A tyrosine on one helix of the target, flanked by charged and polar side chains, lies in the middle of this binding site. The target is a TonB-dependent receptor plug domain-containing protein from Hymenobacter sp. APR13, possibly just one domain of it, and the binder is an antibody Fv. All structures and binding effects described here are computed predictions, and none has been measured.

Target sequence: MGPRQAPGTIQLSQDLVLLANQTIAVRDLKSIVVTSDQYAGAVRGRGVSSGAGNIVLTYKSAAREAAFPVVIQSAQELQLLRDLSAYWRSQQVTALVMD

Starting antibody: VH: QVQLVQSGAEVRKPGASTKVSCKASGYTLTDDVLHWVRQAPGQGLEWMGIIFFESGRATYAQKLQGRVTMTRDTSTSTVYMELSSLRSEDTAVYYCARMGVRDPYTGVALDYWGQGTLVTVSS VL: QSVLTQPSSVSGTPGQRVTISCSGSSSNIGFRNVNWYQQLPGTAPKLLIYGDDKRPSGVPDRFSGSKSGTSASLAISGLQSEDEADYYCAAGQSSSFEAVFGGGTKLTVL

Here is the predicted structure of the unmutated complex.
Amino acid sequence: MGPRQAPGTIQLSQDLVLLANQTIAVRDLKSIVVTSDQYAGAVRGRGVSSGAGNIVLTYKSAAREAAFPVVIQSAQELQLLRDLSAYWRSQQVTALVMD
Amino acid sequence: QVQLVQSGAEVRKPGASTKVSCKASGYTLTDDVLHWVRQAPGQGLEWMGIIFFESGRATYAQKLQGRVTMTRDTSTSTVYMELSSLRSEDTAVYYCARMGVRDPYTGVALDYWGQGTLVTVSS
Amino acid sequence: QSVLTQPSSVSGTPGQRVTISCSGSSSNIGFRNVNWYQQLPGTAPKLLIYGDDKRPSGVPDRFSGSKSGTSASLAISGLQSEDEADYYCAAGQSSSFEAVFGGGTKLTVL
Repeated sequence: MGPRQAPGTIQLSQDLVLLANQTIAVRDLKSIVVTSDQYAGAVRGRGVSSGAGNIVLTYKSAAREAAFPVVIQSAQELQLLRDLSAYWRSQQVTALVMD
Repeated sequence: QVQLVQSGAEVRKPGASTKVSCKASGYTLTDDVLHWVRQAPGQGLEWMGIIFFESGRATYAQKLQGRVTMTRDTSTSTVYMELSSLRSEDTAVYYCARMGVRDPYTGVALDYWGQGTLVTVSS
Repeated sequence: QSVLTQPSSVSGTPGQRVTISCSGSSSNIGFRNVNWYQQLPGTAPKLLIYGDDKRPSGVPDRFSGSKSGTSASLAISGLQSEDEADYYCAAGQSSSFEAVFGGGTKLTVL
């Protein structure tokens, strides 16, 4: 359950966005939007998806926005992110996963 | 209109199990998040657990871990709560609830509670 | 026992303003939004306040919520006899999907 830190890794939880040298509290955020090319290795026609995308954070302070690259590694990670997104919406955080 | 309709009242003996259903009417559950909450007679609200309708994954209150199971049926937009090894202390009204806000900017708050299901455990 | 602390009862007369306190910790109210529920006798709880201070459609503006640090407050102005009910505060618990509730406050009018 606890977060794992690795170079270039983003970890998400109910309360935190964990980056290599930075921790962002979800309570400070207005929105969290993830886009991705599905997940790494997903079959898409004749090709495979990379899982690559971005996470865009908008702070409750209207002047602040941050974006970070992300790679979704598996179908299981994508589903966990969708569950977490649904939970954030229930906590009045705008949350969206576009894959 | 959206409603959560729960199964009817039950009487059970100690040691038995109960399974309460909660069905969405007027709306199809998809990526909804639902909670189960119970209320013993004359007492306050007690959180039992959460189920993510899309994945079927659930997490339970620590004190109920091992006795409670929450499941869903996507084809009928129904969630279930099953509590086993019943004791007299489990006598309560059991509620399902969808607690959420679609868009904070527009001010729309959607909060739907089922009507409650009384489960009485008596010897 | 309840994780959030509320007074067991409060009372007021019609037209008055009453408040109901809710005390938590940095791991719930201090981190997560507070919701308030009204429960009329024999009925399911009804959402009264969400997101600390917001009212759903259909809830009169005489109900208001506020939060400071690890405490929250529900205020009811212009008290009416039909406001007699039980009131619960609730919040999420940090590092968890858990919702925690106050013990409830019985409001008596007159």

Numbering runs sequentially along each chain. At the start, heavy-chain Phe52 and light-chain Arg32 and Phe97 surround that tyrosine, target Tyr87. Salt bridges join heavy-chain Asp31 to target Arg89, heavy-chain Arg57 to target Asp83, and light-chain Arg32 to target Asp15. Each design alters the working design, meaning the best so far, and is compared with it.

What follows from changing heavy-chain Val33 to Tyr in CDR-H1? The change is predicted to destabilize the complex severely. Valine rests against target Ala86, while the tyrosine variant has no reliable placement on the target. A residue facing a helix's alanine sits close to its backbone, so there is probably too little room for a ring.

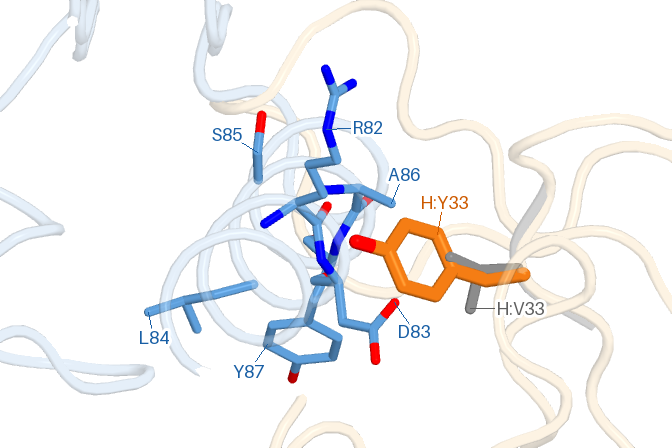
Heavy-chain Val33 to Tyr is overlaid on the earlier pose near target Asp83, Ala86 and Tyr87, with the old side chain gray, the new one orange and the target's residues blue. Each close-up shows one of several predicted models, with close polar atoms joined by dashes; the discussion ignores those that don't recur across predictions.

How does light-chain Ser96 to Gly, in CDR-L3, fare? It scores far below the working design. Serine only grazes target Gln14 and Tyr87, and with glycine the binding geometry becomes uncertain. Such light contact hardly explains the loss, but glycine may loosen the loop that presents the neighboring Ser95 and Phe97.

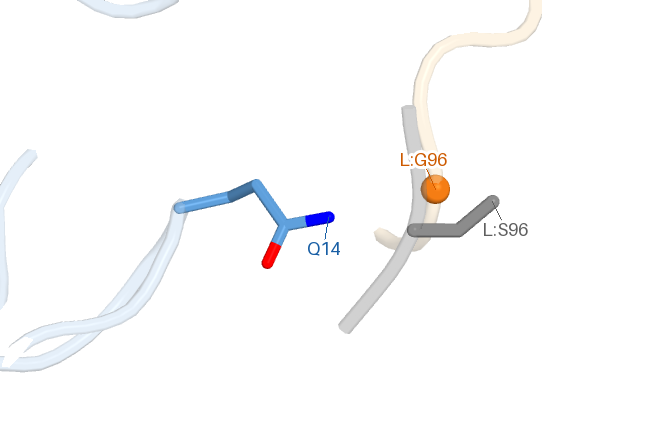
Light-chain Ser96 to Gly is shown beside target Gln14.

Suppose CDR-H3 takes a side chain where it had none, with heavy-chain Gly100 to Arg: what then? This is predicted to be very harmful. Glycine just brushes target Ser90, and the arginine version cannot be placed with confidence. The long side chain may crowd the helix, or the loop may need a backbone shape that favors glycine.

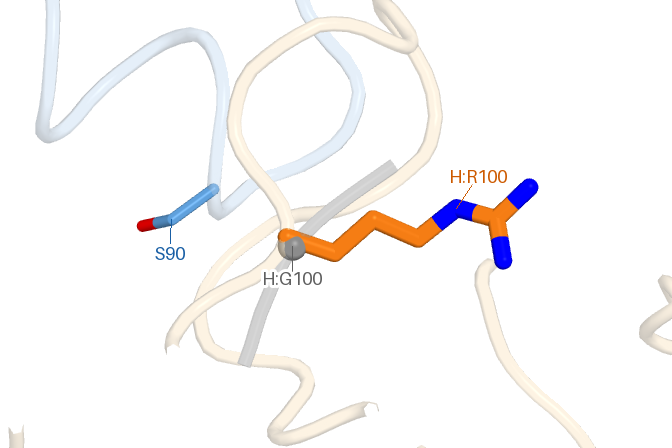
Heavy-chain Gly100 to Arg is laid onto the earlier pose next to target Ser90.

What is the effect of heavy-chain Glu54 to Trp in CDR-H2? Binding is predicted to weaken greatly. Glutamate lies at the rim, lightly touching target Gln79 and Arg82, and the variant yields no dependable model of the complex. An acid near an arginine may be useful in this design, though those faint contacts do not account for so large a drop.

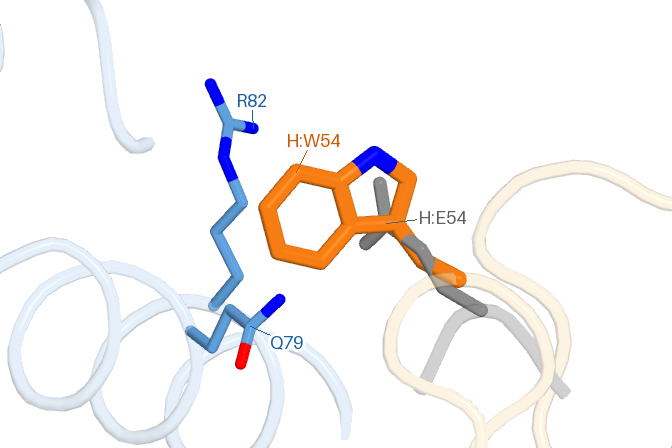
Heavy-chain Glu54 to Trp appears with target Gln79 and Arg82.

What happens when heavy-chain Ser55 to Arg is paired with light-chain Gly30 to Leu? The pair is far inferior by the score. Ser55 lies against target Gln79 and hydrogen-bonds to Asp83, while the backbone of Gly30, in CDR-L1, hydrogen-bonds to target Arg27. The new side chains leave the arrangement unresolved. Arginine may be too long for the serine's niche, or leucine may distort its loop, and this design cannot tell the two apart.

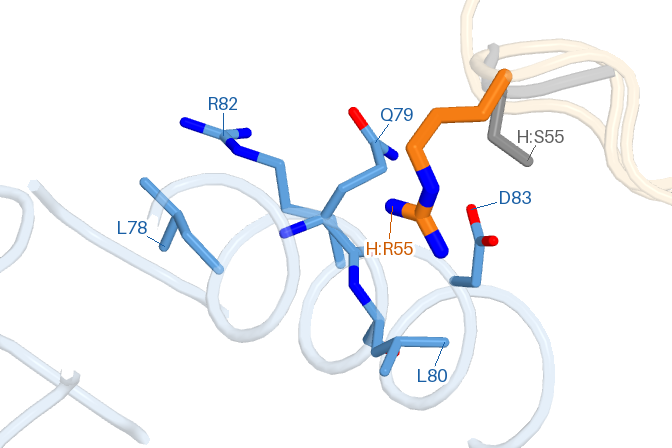
Heavy-chain Ser55 to Arg is superimposed on the earlier pose among target Gln79, Leu80, Arg82 and Asp83.

What comes of adding a hydroxyl to two rings, with heavy-chain Phe52 to Tyr and light-chain Phe97 to Tyr? Together they are predicted to destabilize the complex sharply. Both phenylalanines press against target Tyr87, with Phe52 also meeting Asp83 and Phe97 meeting Gln14. No trustworthy pose emerges with the tyrosines. A buried hydroxyl needs space and a hydrogen-bond partner, and at least one of these positions may not provide them.

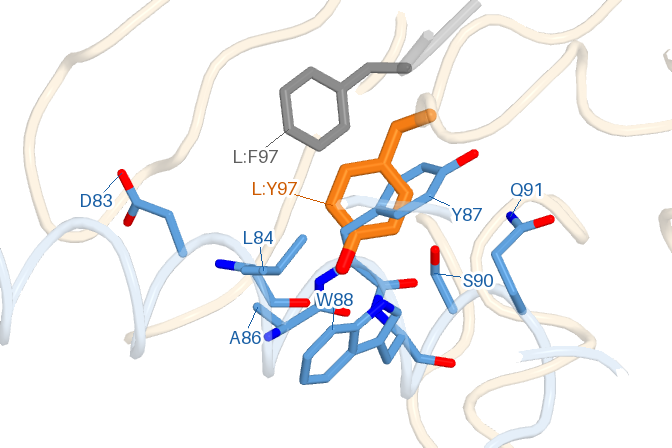
Light-chain Phe97 to Tyr is set on the earlier pose near target Leu84, Tyr87 and Gln91.

How does CDR-L3 respond to light-chain Ser94 to Pro? The result scores far below the working design. Serine has only a glancing contact with target Asp15, and the proline variant has no clear position on the target. Proline restricts the backbone and removes an amide hydrogen, which could disturb the backbone hydrogen bond from the adjacent Ser95 to Asp15.

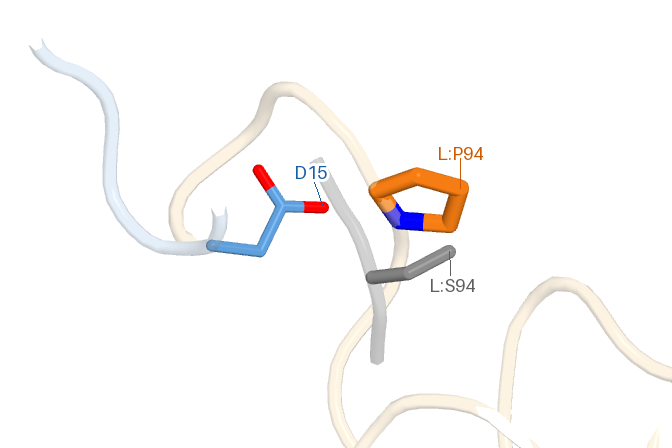
Light-chain Ser94 to Pro is drawn with target Asp15.

What do heavy-chain Val101 to Thr and light-chain Phe31 to Leu do together? They are predicted to strengthen binding, and both enter the working design. Val101, in CDR-H3, skimmed target Arg89, whereas threonine makes no lasting contact. In CDR-L1, leucine lies against target Asp15 and Arg27 as phenylalanine did, so the ring appears dispensable.

The new contacts arise elsewhere. Heavy-chain Glu54 gains a hydrogen bond to target Gln79, and heavy-chain Tyr105 forms a backbone-to-backbone hydrogen bond with target Ala95 and leans on Leu96. The antibody may be settling a little differently, but neither change can be credited alone.

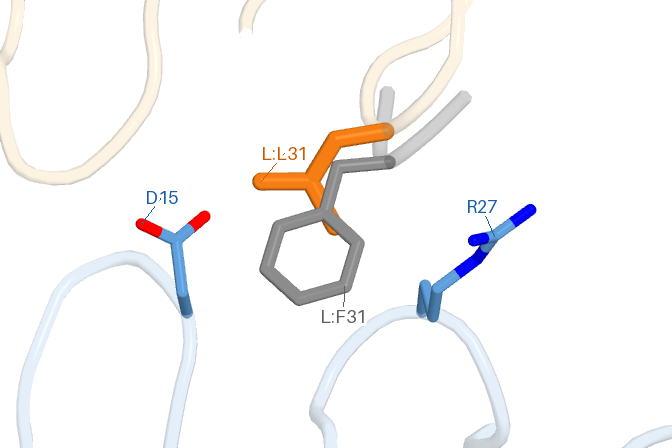
Light-chain Phe31 to Leu is shown against target Asp15 and Arg27.

On this working design, what does heavy-chain Glu54 to Trp do? This time it is predicted to be harmless, scoring about level, and it is not kept. Glutamate hydrogen-bonded to target Gln79 but sat near the like charge of Asp83. Tryptophan gives up both the bond and the repulsion and lies against Arg82.

Heavy-chain Asp31 and Thr101 add contacts with target Arg89, and the Gly100 backbone bonds to Gln92. Meanwhile heavy-chain Met99, Tyr105 and Thr106 lose contacts with target Ser90, Ala95 and Gln92, respectively. Gains and losses seem to cancel, and the earlier result suggests that tolerance of tryptophan depends on the rest of the antibody.

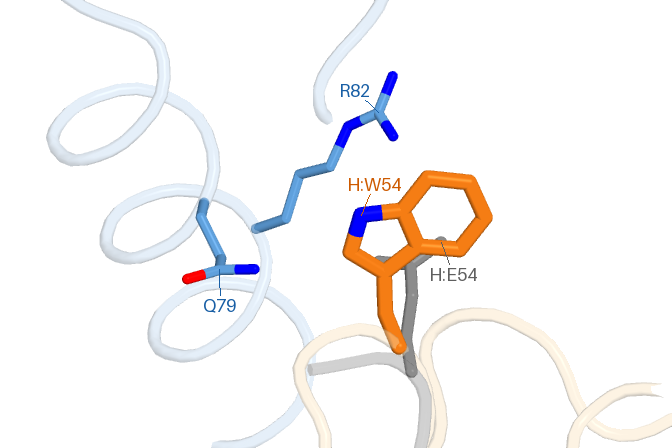
Heavy-chain Glu54 to Trp is pictured beside target Gln79 and Arg82.

What if CDR-H3 is trimmed by heavy-chain Val108 to Ala? The change is predicted to be very harmful. Valine makes only marginal contact with target Gln92, yet with alanine the docking becomes unreliable. The target contacts do not explain this, and the branched side chain may instead support the loop's own shape.

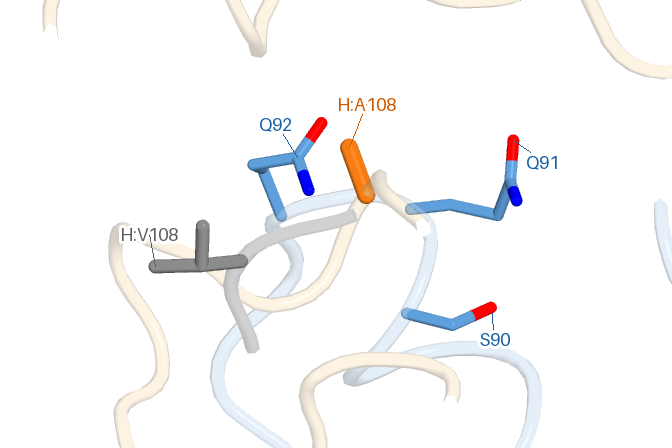
Heavy-chain Val108 to Ala is overlaid on the earlier pose near target Ser90, Gln91 and Gln92.

Where does heavy-chain Arg57 to Ile, combined with light-chain Tyr50 to His, leave the design? It is far inferior by the score. Arg57 in CDR-H2 lies along target Leu80 and forms a salt bridge with Asp83, while the framework residue Tyr50 rests on target Gln92. The variant gives no credible pose. Isoleucine cannot pair with an acid and histidine offers a smaller ring, so either could be responsible.

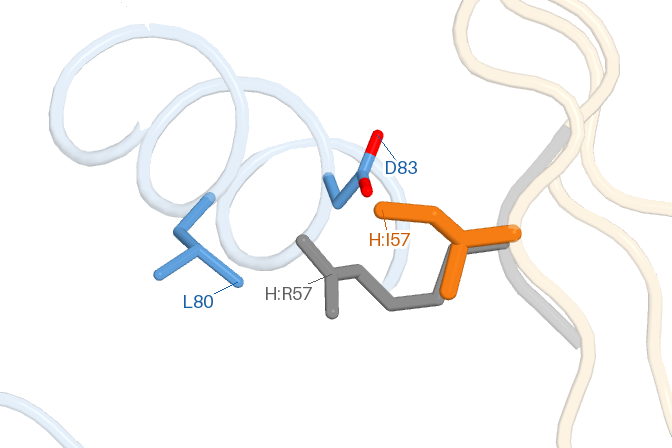
Heavy-chain Arg57 to Ile is laid onto the earlier pose by target Leu80 and Asp83.

What results from two new charges, light-chain Asn33 to Lys and light-chain Gly51 to Asp? Binding is predicted to weaken drastically. Asn33 in CDR-L1 hydrogen-bonds to target Gln92 and to the backbone of Gln91, and Gly51 in CDR-L2 sits at the edge of Gln92. The charged version is not placed reliably. Lysine is unlikely to reproduce the short amide's geometry, and aspartate may crowd the same spot, though their effects are not separated.

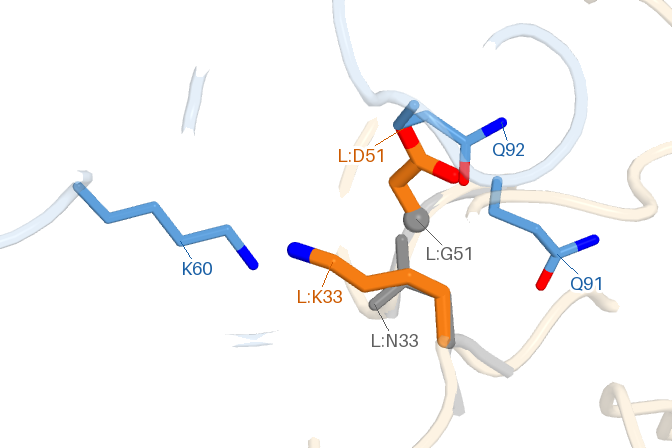
Light-chain Asn33 to Lys and Gly51 to Asp are superimposed on the earlier pose with target Lys60, Gln91 and Gln92.

How do heavy-chain Ser55 to His and light-chain Phe97 to Arg compare with the working design? They score far below it, and the complex is left poorly defined. Histidine replaces the small hydroxyl that bonds to target Asp83, and arginine puts a charge where a ring met target Gln14 and Tyr87. Either could spoil a close fit.

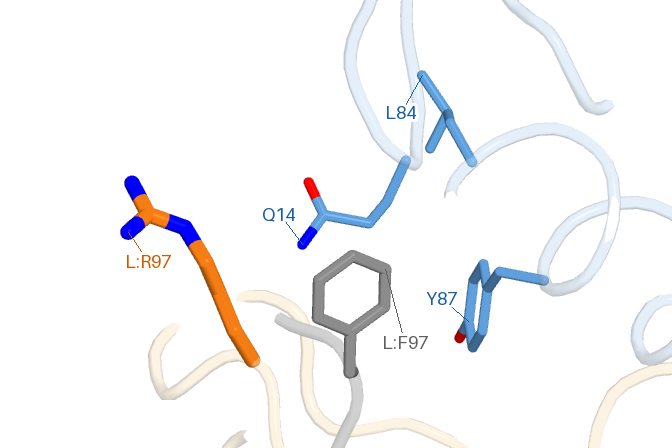
Light-chain Phe97 to Arg is set on the earlier pose among target Gln14, Leu84 and Tyr87.

What about heavy-chain Ser55 to Gly with light-chain Ser95 to Pro? This pair is predicted to destabilize the complex greatly, and no convincing arrangement is found. Glycine cannot make the serine's side-chain bond to target Asp83, and proline may disrupt the backbone bond from position 95 to target Asp15. Larger and smaller replacements for Ser55 have all scored poorly, which suggests that its hydroxyl matters, but each came with a second change.

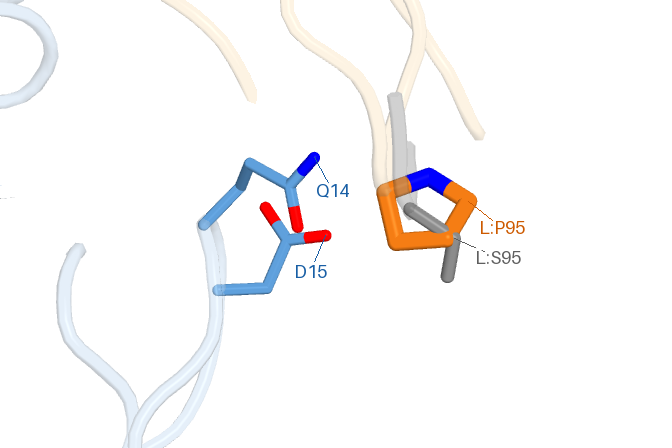
Light-chain Ser95 to Pro is overlaid on the earlier pose beside target Gln14 and Asp15.

What does heavy-chain Phe52 to Lys do on its own? It is predicted to be very harmful. The ring covered target Asp83 and Tyr87, and the lysine variant has no settled binding mode. Although lysine could in principle pair with Asp83, the position seems to need a flat nonpolar surface, a reading that also fits the earlier design with tyrosine here.

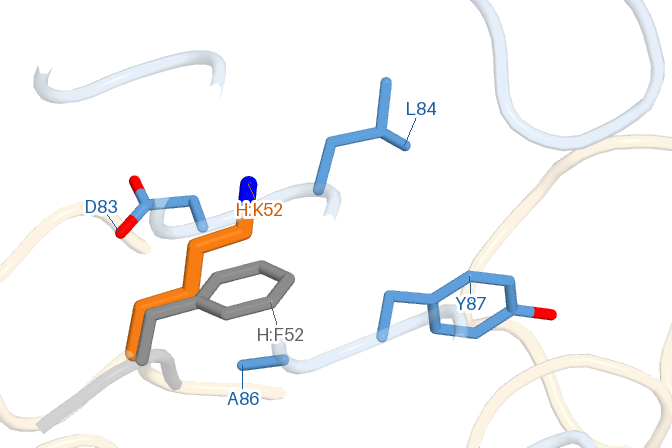
Heavy-chain Phe52 to Lys is laid onto the earlier pose near target Asp83, Ala86 and Tyr87.

What is the outcome of heavy-chain Gly107 to Lys in CDR-H3? It is superior by the score and joins the working design. Glycine's backbone hydrogen-bonded to target Gln92 and to the backbone of Arg89, whereas lysine has no steady contact with the target. Heavy-chain Met99 also leaves target Ser90, and Tyr105 leaves Ala95 and Leu96. These losses do not explain the improvement, though lysine might favor a different loop shape.

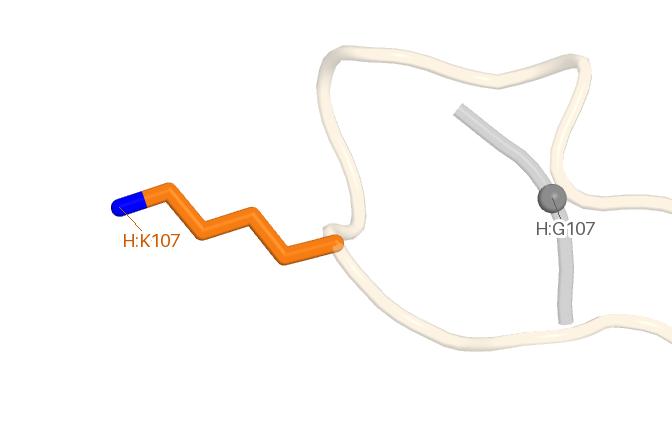
Heavy-chain Gly107 to Lys is shown with the old binder laid onto the new pose, and no target residue is near enough to draw.

The best design overall carries heavy-chain Val101 to Thr, heavy-chain Gly107 to Lys and light-chain Phe31 to Leu. It scores far above the start, and its interface is modelled with confidence.

Final antibody: VH: QVQLVQSGAEVRKPGASTKVSCKASGYTLTDDVLHWVRQAPGQGLEWMGIIFFESGRATYAQKLQGRVTMTRDTSTSTVYMELSSLRSEDTAVYYCARMGTRDPYTKVALDYWGQGTLVTVSS VL: QSVLTQPSSVSGTPGQRVTISCSGSSSNIGLRNVNWYQQLPGTAPKLLIYGDDKRPSGVPDRFSGSKSGTSASLAISGLQSEDEADYYCAAGQSSSFEAVFGGGTKLTVL

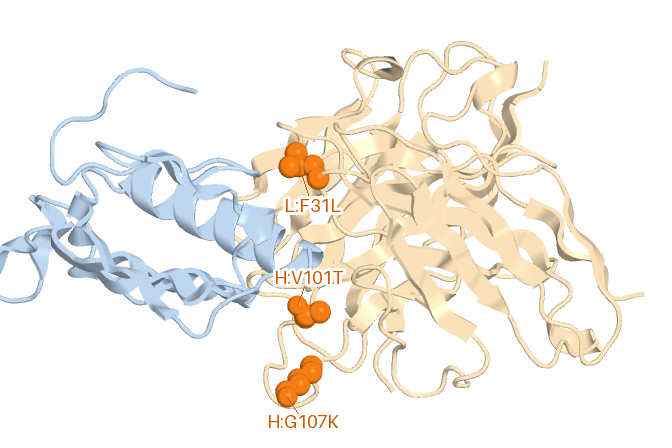
The whole final complex is shown with the target pale blue, the binder pale orange and the side chains that differ from the start as orange spheres.

For this target, the predictions favor nonpolar rings at heavy-chain 52 and light-chain 97 around target Tyr87, and a compact side chain such as heavy-chain Val33 opposite Ala86. In the best model, target Asp83 is held by heavy-chain Ser55 and Arg57, Arg89 by heavy-chain Asp31, and Gln79 and Arg82 by heavy-chain Glu54. Light-chain Arg32 and the Ser95 backbone engage target Asp15, Asn33 bonds to Gln91 and Gln92, Tyr50 covers Gln92, and Leu31 suffices against Arg27. Several of these positions were changed only in pairs or not at all, so their individual importance is uncertain.

The predictions disfavor bulk at heavy-chain 33, arginine at heavy-chain 100, lysine in place of heavy-chain Phe52, trimming heavy-chain Val108, and proline or glycine among the CDR-L3 serines. They favor keeping the central contacts intact, with room for change at light-chain 31 and at heavy-chain 101 and 107, the latter two making no steady contact with the target in the best design.